The target is a bacterial DUF3150 domain-containing protein, possibly just one domain of it.

Target sequence: GLDDRVSGMGHTLFREVARDANELFERSVAGKNQISQRALNPLKRLRDKLDGLSFLDHRVQPMVEAMDNLFVRLPKTGPVTDNLYHELMATILILSDPDKMRMHGEGQLD

Starting antibody Fv, numbered sequentially along each chain: VH: EVQLVESGPSLVKPSQTLSLTCSVTGDSITSGSWNWIRKFPGNKLEFMGYIDYKGRARYKPSLKSRISITRDTSKNQYFLQLNSVTAEDTATYYCARSFGALPYFPSPLHYWGQGTSVTVSS VL: DIQMTQTTSSLSASLGDGITISCRASQDVSDFLNWYQQKPDGTVKLLIYYKWILHSGVPSRFSGSGSGTDYSLTISNLEQEDIATYFCQQTYRFPPTFGGGTKLEIK

A model of the two together, with the target as the first chain:
Amino acid sequence: GLDDRVSGMGHTLFREVARDANELFERSVAGKNQISQRALNPLKRLRDKLDGLSFLDHRVQPMVEAMDNLFVRLPKTGPVTDNLYHELMATILILSDPDKMRMHGEGQLD
Amino acid sequence: EVQLVESGPSLVKPSQTLSLTCSVTGDSITSGSWNWIRKFPGNKLEFMGYIDYKGRARYKPSLKSRISITRDTSKNQYFLQLNSVTAEDTATYYCARSFGALPYFPSPLHYWGQGTSVTVSS
Amino acid sequence: DIQMTQTTSSLSASLGDGITISCRASQDVSDFLNWYQQKPDGTVKLLIYYKWILHSGVPSRFSGSGSGTDYSLTISNLEQEDIATYFCQQTYRFPPTFGGGTKLEIK
């Protein structure tokens, strides 16, 4: 039925996000101890994709909120280092794994 | 660069409220999540709760009825209140900073204070 | 709550050796597994988070491995400064919970 198709679209959404996040990790993050400003635009576009598709799966809204909170704290120039590097890394790693992203969105404890 | 310092009484009588302060320098408590952890005699660690960047607190269920975590953003401090203490609350209490960008997953405890020893005894 | 078990409570090794500390969870924690070091003076530092990511300033001789319910911390080329108690912690389900600790001594 419709619920099955909507759920299937949600799985596709998470896999597309995971693929894009994995590409971002490999291209811009792997083997480095900081994250350059060039990596941030792809991540912001990924945030926009999630937000624009939130109608299909409500579990994306908590991640979009978390990403927005992180983005307002990032430096406007220069690499992302130290505390913000660790927060950005954790965000990318969760985005790259559909199961972990769905769990974040479910809030696991309400 | 981030520094957390716990302060408060070292001795509290049973049935009273334990009140501790964590003073934070080098980062704003309006970013990340700010935690309380305690270590019992015998070296067992227990997570107690946190307050996040929006001021929302979350508590370990077994403590929920007697714990309160609050903050004062103007002083860059956050607080633990633990009501109705007993000898079993004797522990070293730590404040700790998590990055907190992901409020629905418990976060690693990236930076810890030095700890403050609290004894509950008559 | 997810129970975290470190079956080895203490461990002795020689300088220069490698050691492995085990941690088992009562259910899958999907790599949300952290390691902390508590020095004899009581100070606590994060070593590894999300199974394998080294926190800032942690030497590369520390590494993490495992999956599902079984995780390990490996310390190679042991140094005097590694004398500490090591705790695992899961952050997959609230509340986060710690293992009982493994005390490392250098003989």
């Amino acid at each position: 039925g419709l619920d099955d198709r909507v759920s299937g679209m949600g799985h596709t959404l998470f896999r597309e996000v995971a693929r894009d996040a994995n590409e971002l990790f490999e291209r811009s993050v792997a083997g480095k101890n900081q994250i350059s400003q060039r990596a941030l635009n792809p991540l912001k576009r990924l945030r926009d994709k999630l937000d624009g598709l939130s109608f299909l799966d409500h579990r994306v809204q908590p991640m979009v909120e978390a990403m927005d909170n992180l983005f307002v704290r990032l430096p406007k120039t220069g690499p992302v280092t130290d505390n913000l590097y660790h927060e950005l890394m954790a965000t990318i790693l969760i985005l790259s794994d559909p199961d972990k992203m769905r769990m974040h969105g479910e809030g696991q404890l309400d | 660069e981030v520094q957390l310092v716990e302060s408060g009484p070292s001795l509290v009588k049973p049935s009273q409220t334990l009140s501790l302060t964590c003073s934070v320098t080098g980062d704003s408590i309006t970013s990340g999540s700010w935690n309380w952890i305690r270590k019992f005699p015998g070296n067992k660690l227990e997570f107690m709760g946190y307050i996040d960047y929006k001021g929302r607190a979350r508590y370990k269920p077994s403590l929920k009825s007697r714990i309160s975590i609050t903050r004062d953003t103007s002083k860059n401090q956050y607080f633990l209140q633990l009501n109705s203490v007993t000898a079993e609350d004797t522990a070293t209490y730590y404040c700790a900073r998590s990055f907190g960008a992901l409020p629905y997953f418990p976060s690693p405890l990236h930076y810890w204070g030095q700890g403050t020893s609290v004894t509950v005894s008559s | 709550d997810i129970q975290m078990t470190q079956t080895t409570s203490s461990l002795s090794a020689s300088l220069g050796d490698g050691i492995t500390i085990s941690c088992r969870a009562s259910q899958d924690v999907s790599d949300f597994l952290n390691w902390y070091q508590q020095k004899p003076d009581g100070t606590v530092k994060l070593l590894i988070y999300y199974k394998w990511i080294l926190h800032s300033g942690v030497p590369s001789r520390f590494s993490g491995s495992g999956s599902g319910t079984d995780y390990s911390l490996t310390i190679s080329n042991l140094e005097q400064e590694d004398i500490a108690t090591y705790f695992c912690q899961q952050t997959y389900r609230f509340p986060p919970t710690f293992g009982g600790g493994t005390k490392l001594e250098i003989k």

All structures and binding outcomes here are computed predictions, with no measured affinity behind them.

The first trial is light-chain Y50→D. This CDR-L2 tyrosine rests against the target's L93 and K100 and hydrogen-bonds to K100. In the Y50→D variant, the binder's predicted hold on the target is weaker. No reliable pose emerges, so any explanation is tentative: aspartate could pair with a lysine, but it cannot replace a ring's broad contact with leucine. The starting design remains the parent, the best design so far, on which each trial builds.

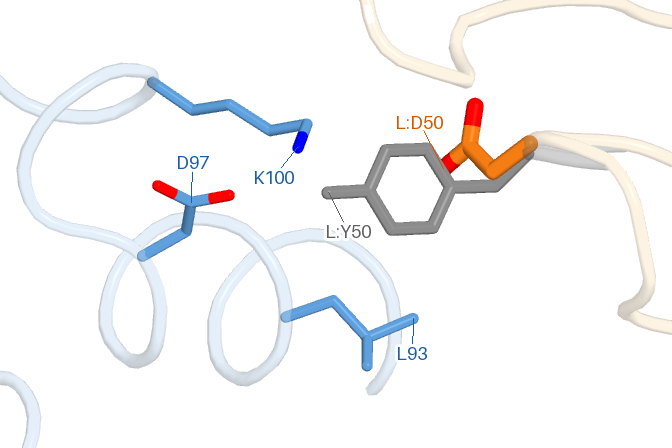
Light-chain Y50→D laid onto the parent's pose near target L93, D97 and K100, with the old side chain gray, the new one orange and target residues blue. Only one of the repeated predictions is pictured each time, with dashes for its possible hydrogen bonds; only those that persist from model to model count as bonds in the text.

Next comes light-chain H55→Y, also in CDR-L2, where the histidine only grazes the target's H86. Owing to H55→Y, the modelled complex strengthens greatly. The tyrosine lies against H86 and hydrogen-bonds to target N83, apparently bridging two neighbors on one helix. The pose also shifts: heavy-chain K54 gains a salt bridge to target E65, while light-chain F32 leaves target I94, among other changes. The benefit may therefore extend beyond one side chain. This variant becomes the parent.

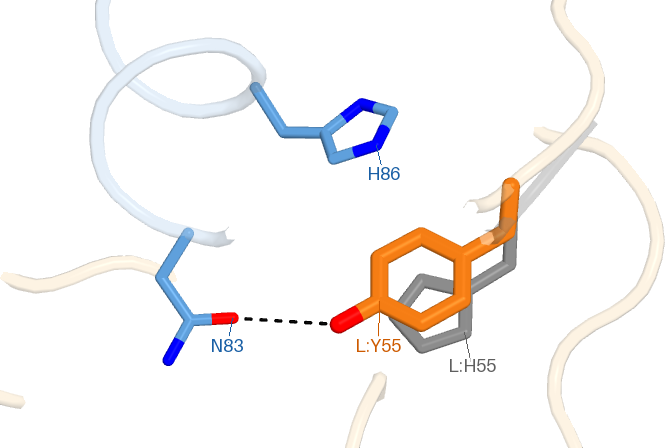
Light-chain H55→Y beside target N83 and H86.

Light-chain Y55→F removes the hydroxyl from the tyrosine that now engages target N83 and H86. Carrying Y55→F, the binder forms a predicted interaction weaker than the parent's. The ring still meets H86, but the hydrogen bond to N83 is gone. Since the residues differ only by that hydroxyl, the bond probably contributes beyond what the ring provides.

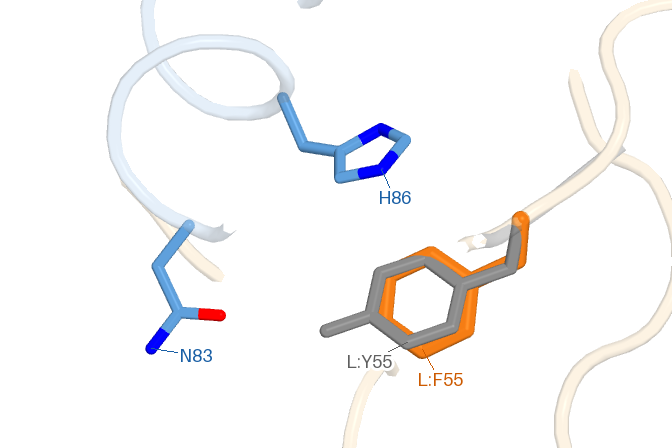
Light-chain Y55→F beside target N83 and H86.

Heavy-chain F99→Q replaces a CDR-H3 ring that sits against the target's H86, E87 and A90. In the prediction, F99→Q appears to compromise binding severely. Glutamine keeps contact with E87 and hydrogen-bonds to its backbone, but loses H86 and A90. One polar bond seems a poor exchange for a flat, nonpolar surface spread across the helix.

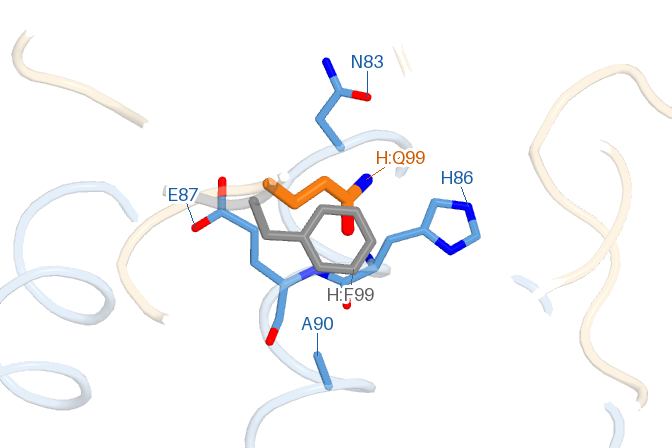
Heavy-chain F99→Q with target N83, H86, E87 and A90.

The next trial combines heavy-chain L102→V + light-chain Y55→P. The CDR-H3 leucine nestles among target M63, A90, T91, I94 and H104, while the tyrosine holds N83 and H86. With this pair, the binder is expected to bind the target far less readily. Valine only brushes H104, and proline hardly reaches H86. Both side chains are probably too short for their sites, though their shares of the loss cannot be separated.

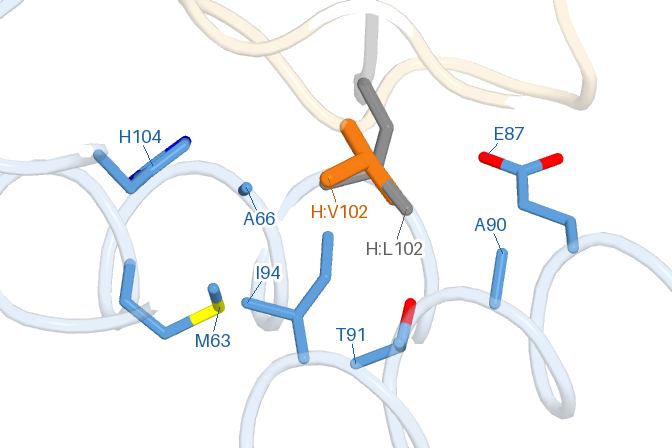
Heavy-chain L102→V with target M63, A90, T91, I94 and H104.

Heavy-chain L102→F puts a larger residue into that same, mostly nonpolar patch of the target. The L102→F variant is predicted to leave the binder about as able to bind as before. Phenylalanine keeps target M63, T91, I94 and H104 and trades A90 for A66 and M67, while nearby CDR-H3 residues lose some contacts. The patch seems to accept extra bulk without rewarding it, and the parent keeps leucine.

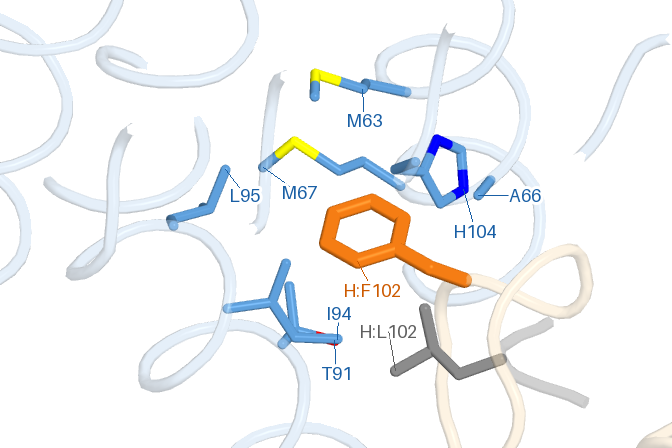
Heavy-chain L102→F with target M63, A66, M67, T91, I94 and H104.

Heavy-chain G100→Y adds a ring where the CDR-H3 glycine makes a backbone hydrogen bond to target E87. In this variant, the computed hold on the target is weaker. Tyrosine reaches target A90, but the backbone bond disappears, and heavy-chain F99 and A101 lose their contacts with target A90 and A66, respectively. Glycine's small size and flexibility may be what lets the loop settle close to the helix.

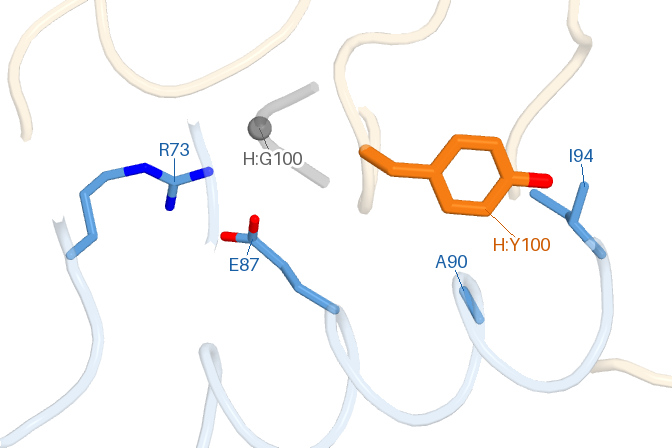
Heavy-chain G100→Y with target R73, E87, A90 and I94.

Heavy-chain R58→Y + G100→K changes that glycine again, along with a CDR-H2 arginine that touches target G107 and forms a salt bridge with D110. With these substitutions, the predicted complex weakens sharply. The variant has no dependable pose from which to read contacts. Losing the arginine's charge and crowding the glycine site are both plausible causes.

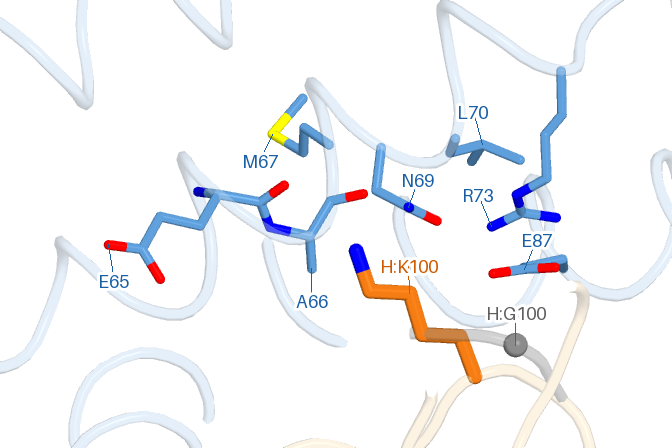
Heavy-chain G100→K laid onto the parent's pose near target E65, A66, N69, R73 and E87.

In heavy-chain F99→L + light-chain R93→S, the outgoing phenylalanine covers target H86, E87 and A90, and the CDR-L3 arginine leans on target M103. Carrying both, the binder forms a modelled interaction much weaker than the parent's. Leucine contacts N83 instead of the ring's three partners, serine merely skims target K100, and light-chain Y92 also loses M103. Nonpolar character alone may not suffice at heavy-chain position 99, but the second substitution clouds that inference.

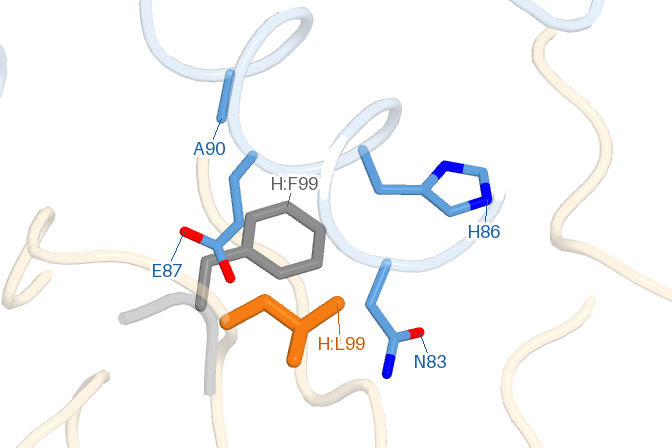
Heavy-chain F99→L with target N83, H86, E87 and A90.

Light-chain Y49→F + Y55→D alters two tyrosines around the target's H86. Framework residue Y49 hydrogen-bonds to it and lies against both H86 and M89, while Y55 spans N83 and H86. By computation, the pair appears to compromise binding badly. Phenylalanine retains only the contact with H86, and aspartate finds no lasting partner. The likely cost is the combined loss of two hydrogen bonds and a ring.

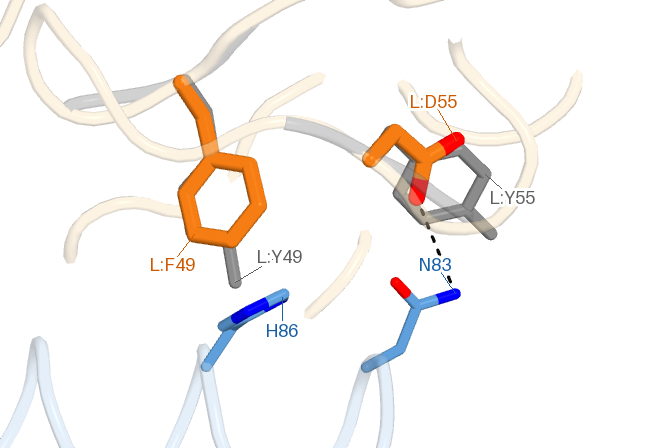
Light-chain Y49→F + Y55→D near target N83 and H86, with the parent laid onto the new pose.

Heavy-chain D52→E + F99→Y lengthens a CDR-H2 aspartate that scarcely meets target Q108 and adds a hydroxyl to the ring on H86, E87 and A90. The binder is now predicted to bind the target much less readily. Glutamate makes no stable contact. Tyrosine hydrogen-bonds to target N83 and keeps E87, but gives up H86 and A90. The hydroxyl may draw the ring out of position, although D52→E could also contribute.

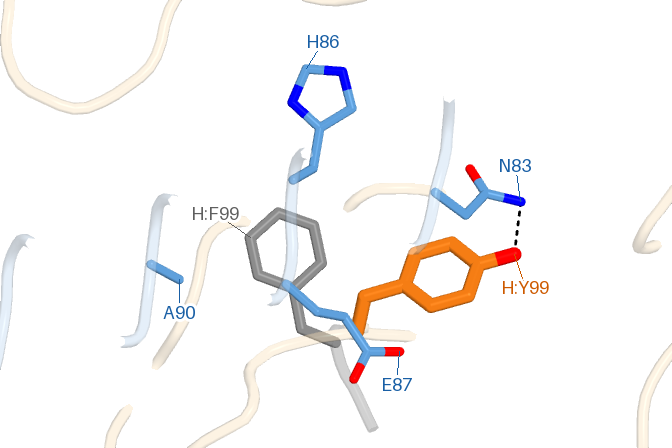
Heavy-chain F99→Y with target N83, H86, E87 and A90.

Heavy-chain F105→Y + light-chain D31→K involves a CDR-H3 ring set against target I94, K100 and H104, and a CDR-L1 aspartate with no consistent target contact. This variant is expected to leave the binder better able to bind. Tyrosine keeps all three partners and adds a backbone hydrogen bond with H104. Lysine lies along target L93 and forms a salt bridge with D97, which also gains a hydrogen bond from light-chain S30. Replacing a negative charge with a positive one near D97 makes chemical sense, but neither substitution is tested alone. Both pass into the new parent.

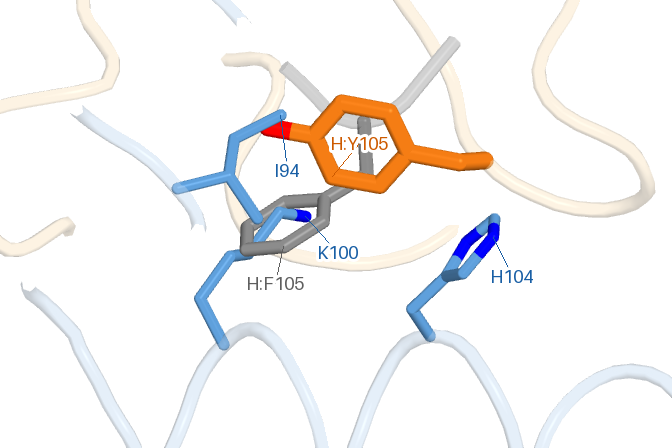
Heavy-chain F105→Y with target I94, K100 and H104, with the previous parent laid onto the new pose.

Heavy-chain P103→A replaces a CDR-H3 proline that rests on the target's P62. In the P103→A variant, the predicted hold is essentially unchanged. Alanine loses steady contact, but heavy-chain F99 regains target A90 and heavy-chain A101 makes a backbone hydrogen bond to target E87. The proline contact seems dispensable, perhaps because the loop compensates. The parent stays as it is.

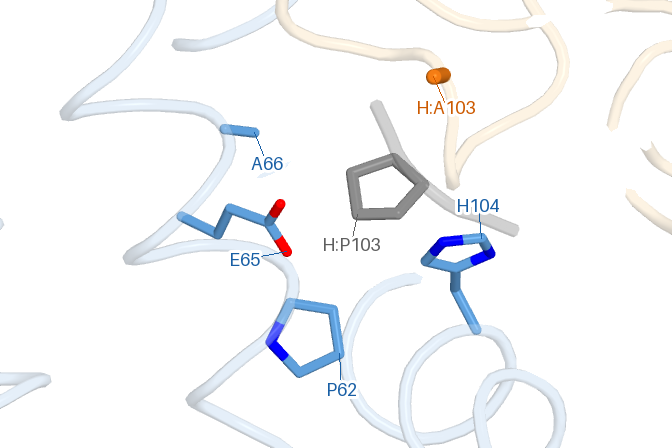
Heavy-chain P103→A with target P62, E65, A66 and H104.

Light-chain Y49→S shrinks the framework tyrosine that hydrogen-bonds to target H86 and covers H86 and M89. Owing to Y49→S, the computed complex weakens greatly. Serine makes no sustained contact, and heavy-chain Y53 and Y111 lose hydrogen bonds to target E65 and N83, respectively. A hydroxyl is apparently of little use here without the ring that carries it to the target and supplies the packing.

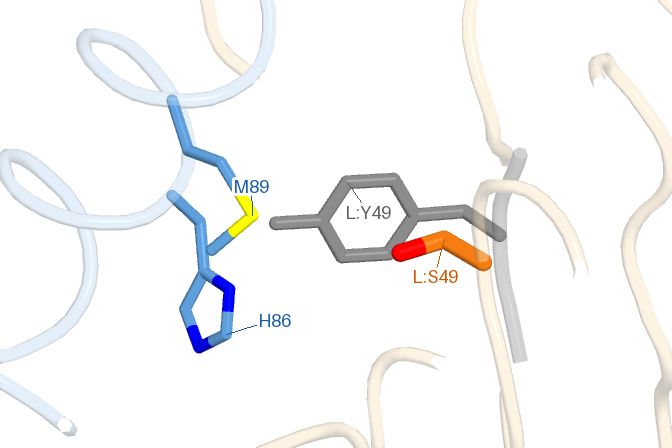
Light-chain Y49→S beside target H86 and M89.

Heavy-chain S31→N changes a CDR-H1 serine that only brushes target R73 and E87. Carrying S31→N, the binder forms a predicted interaction that roughly matches the parent's. Asparagine likewise just skims R73, suggesting that this position is too peripheral for a modest polar swap to matter. It is not carried forward.

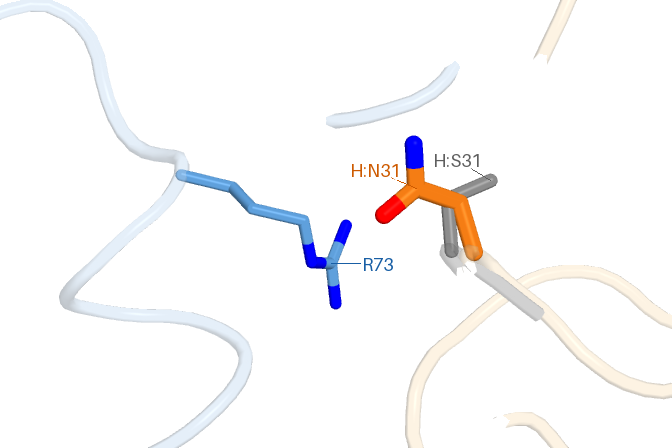
Heavy-chain S31→N beside target R73.

Heavy-chain A101→N enlarges a CDR-H3 alanine in faint contact with target A66, N69, R73 and E87. In the model, A101→N appears to be about neutral for binding. Asparagine settles against N69 and hydrogen-bonds to it, so the contacts alone do not explain the lack of gain. The new bond may simply replace bonds to water. Alanine is retained.

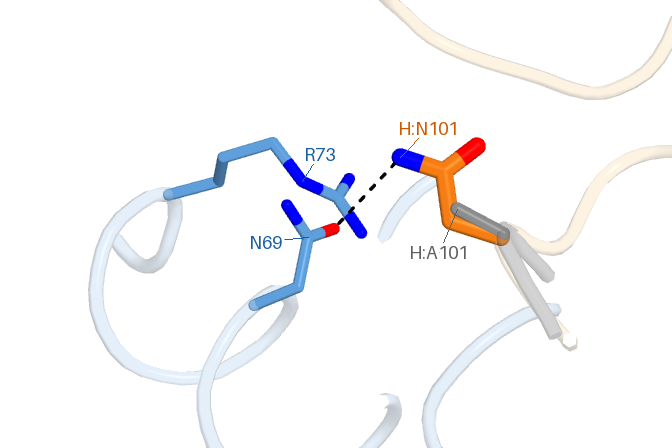
Heavy-chain A101→N beside target N69 and R73.

Light-chain R93→Q removes the charge from the arginine lying on target M103. With R93→Q, the binder is expected to bind the target much as before. Glutamine preserves the contact, which suggests that methionine needs a side chain long enough to lean on, with or without a charge. The parent is unchanged.

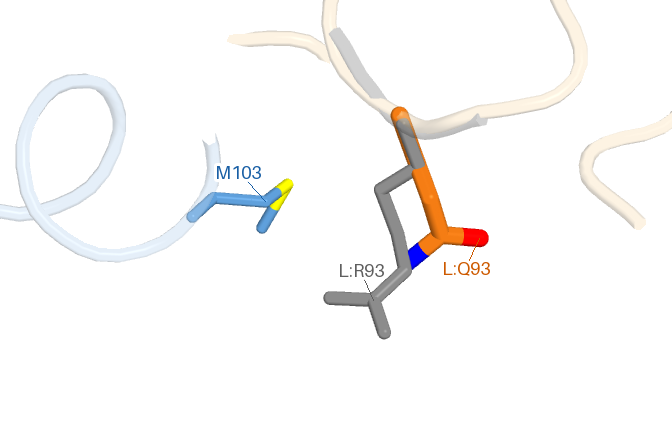
Light-chain R93→Q beside target M103.

Heavy-chain F99→Y + light-chain S30→T alters the ring that meets target H86 and E87 in this parent, and the serine hydrogen-bonded to target D97. The variant is predicted to leave the binder far less able to bind. Threonine keeps the D97 bond, while tyrosine trades E87 for N83, and heavy-chain Y53 and R56 lose their polar links to target E65. Suspicion falls on F99→Y, which is now part of two large losses, though it is never tested alone.

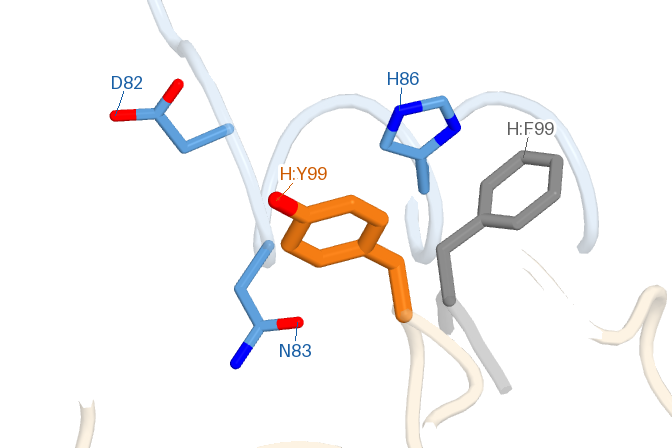
Heavy-chain F99→Y near target D82, N83 and H86, with the parent laid onto the new pose.

The best design overall carries light-chain H55→Y + light-chain D31→K + heavy-chain F105→Y. Its interface is modelled with confidence, and its predicted binding is far better than that of the starting design.

Final sequence: VH: EVQLVESGPSLVKPSQTLSLTCSVTGDSITSGSWNWIRKFPGNKLEFMGYIDYKGRARYKPSLKSRISITRDTSKNQYFLQLNSVTAEDTATYYCARSFGALPYYPSPLHYWGQGTSVTVSS VL: DIQMTQTTSSLSASLGDGITISCRASQDVSKFLNWYQQKPDGTVKLLIYYKWILYSGVPSRFSGSGSGTDYSLTISNLEQEDIATYFCQQTYRFPPTFGGGTKLEIK

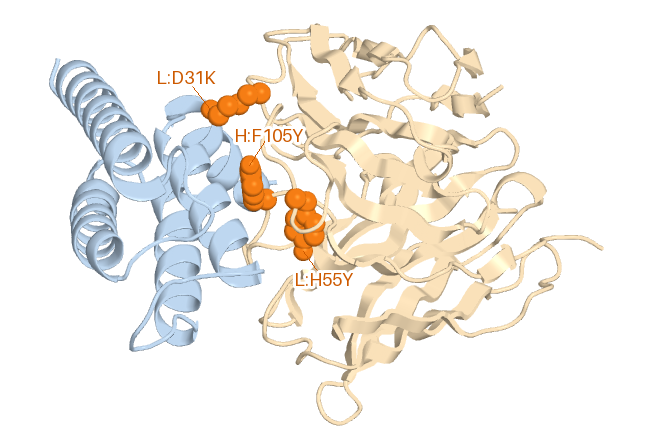
The whole final complex, with the target pale blue, the binder pale orange and side chains that differ from the start as orange spheres.

For this target, the predictions favor aromatic side chains along the helix bearing N83, H86, E87, M89 and L93. Light-chain positions 49 and 55 do best with tyrosine, whose ring covers H86 while its hydroxyl can bond to H86 or N83. Light-chain position 50 prefers tyrosine to aspartate beside target L93. Heavy-chain position 99 favors phenylalanine, since every variant that replaces it fares much worse, even those offering a new hydrogen bond.

Elsewhere, the predictions favor glycine at heavy-chain position 100 and a sizable nonpolar residue, leucine or phenylalanine, at 102 near target M63. They support light-chain K31 facing target D97 together with heavy-chain Y105 against target I94, K100 and H104, though only as a pair. Heavy-chain Y53, K54 and R56 surround target E65 in the final model, but no trial substitutes them. Heavy-chain positions 31, 101 and 103 and light-chain position 93 each tolerate the single substitution tried, without gain. The changes to avoid, by these predictions, are shrinking the central rings, removing the hydroxyl of light-chain Y55, adding bulk at heavy-chain G100, and giving up broad packing for a lone polar contact.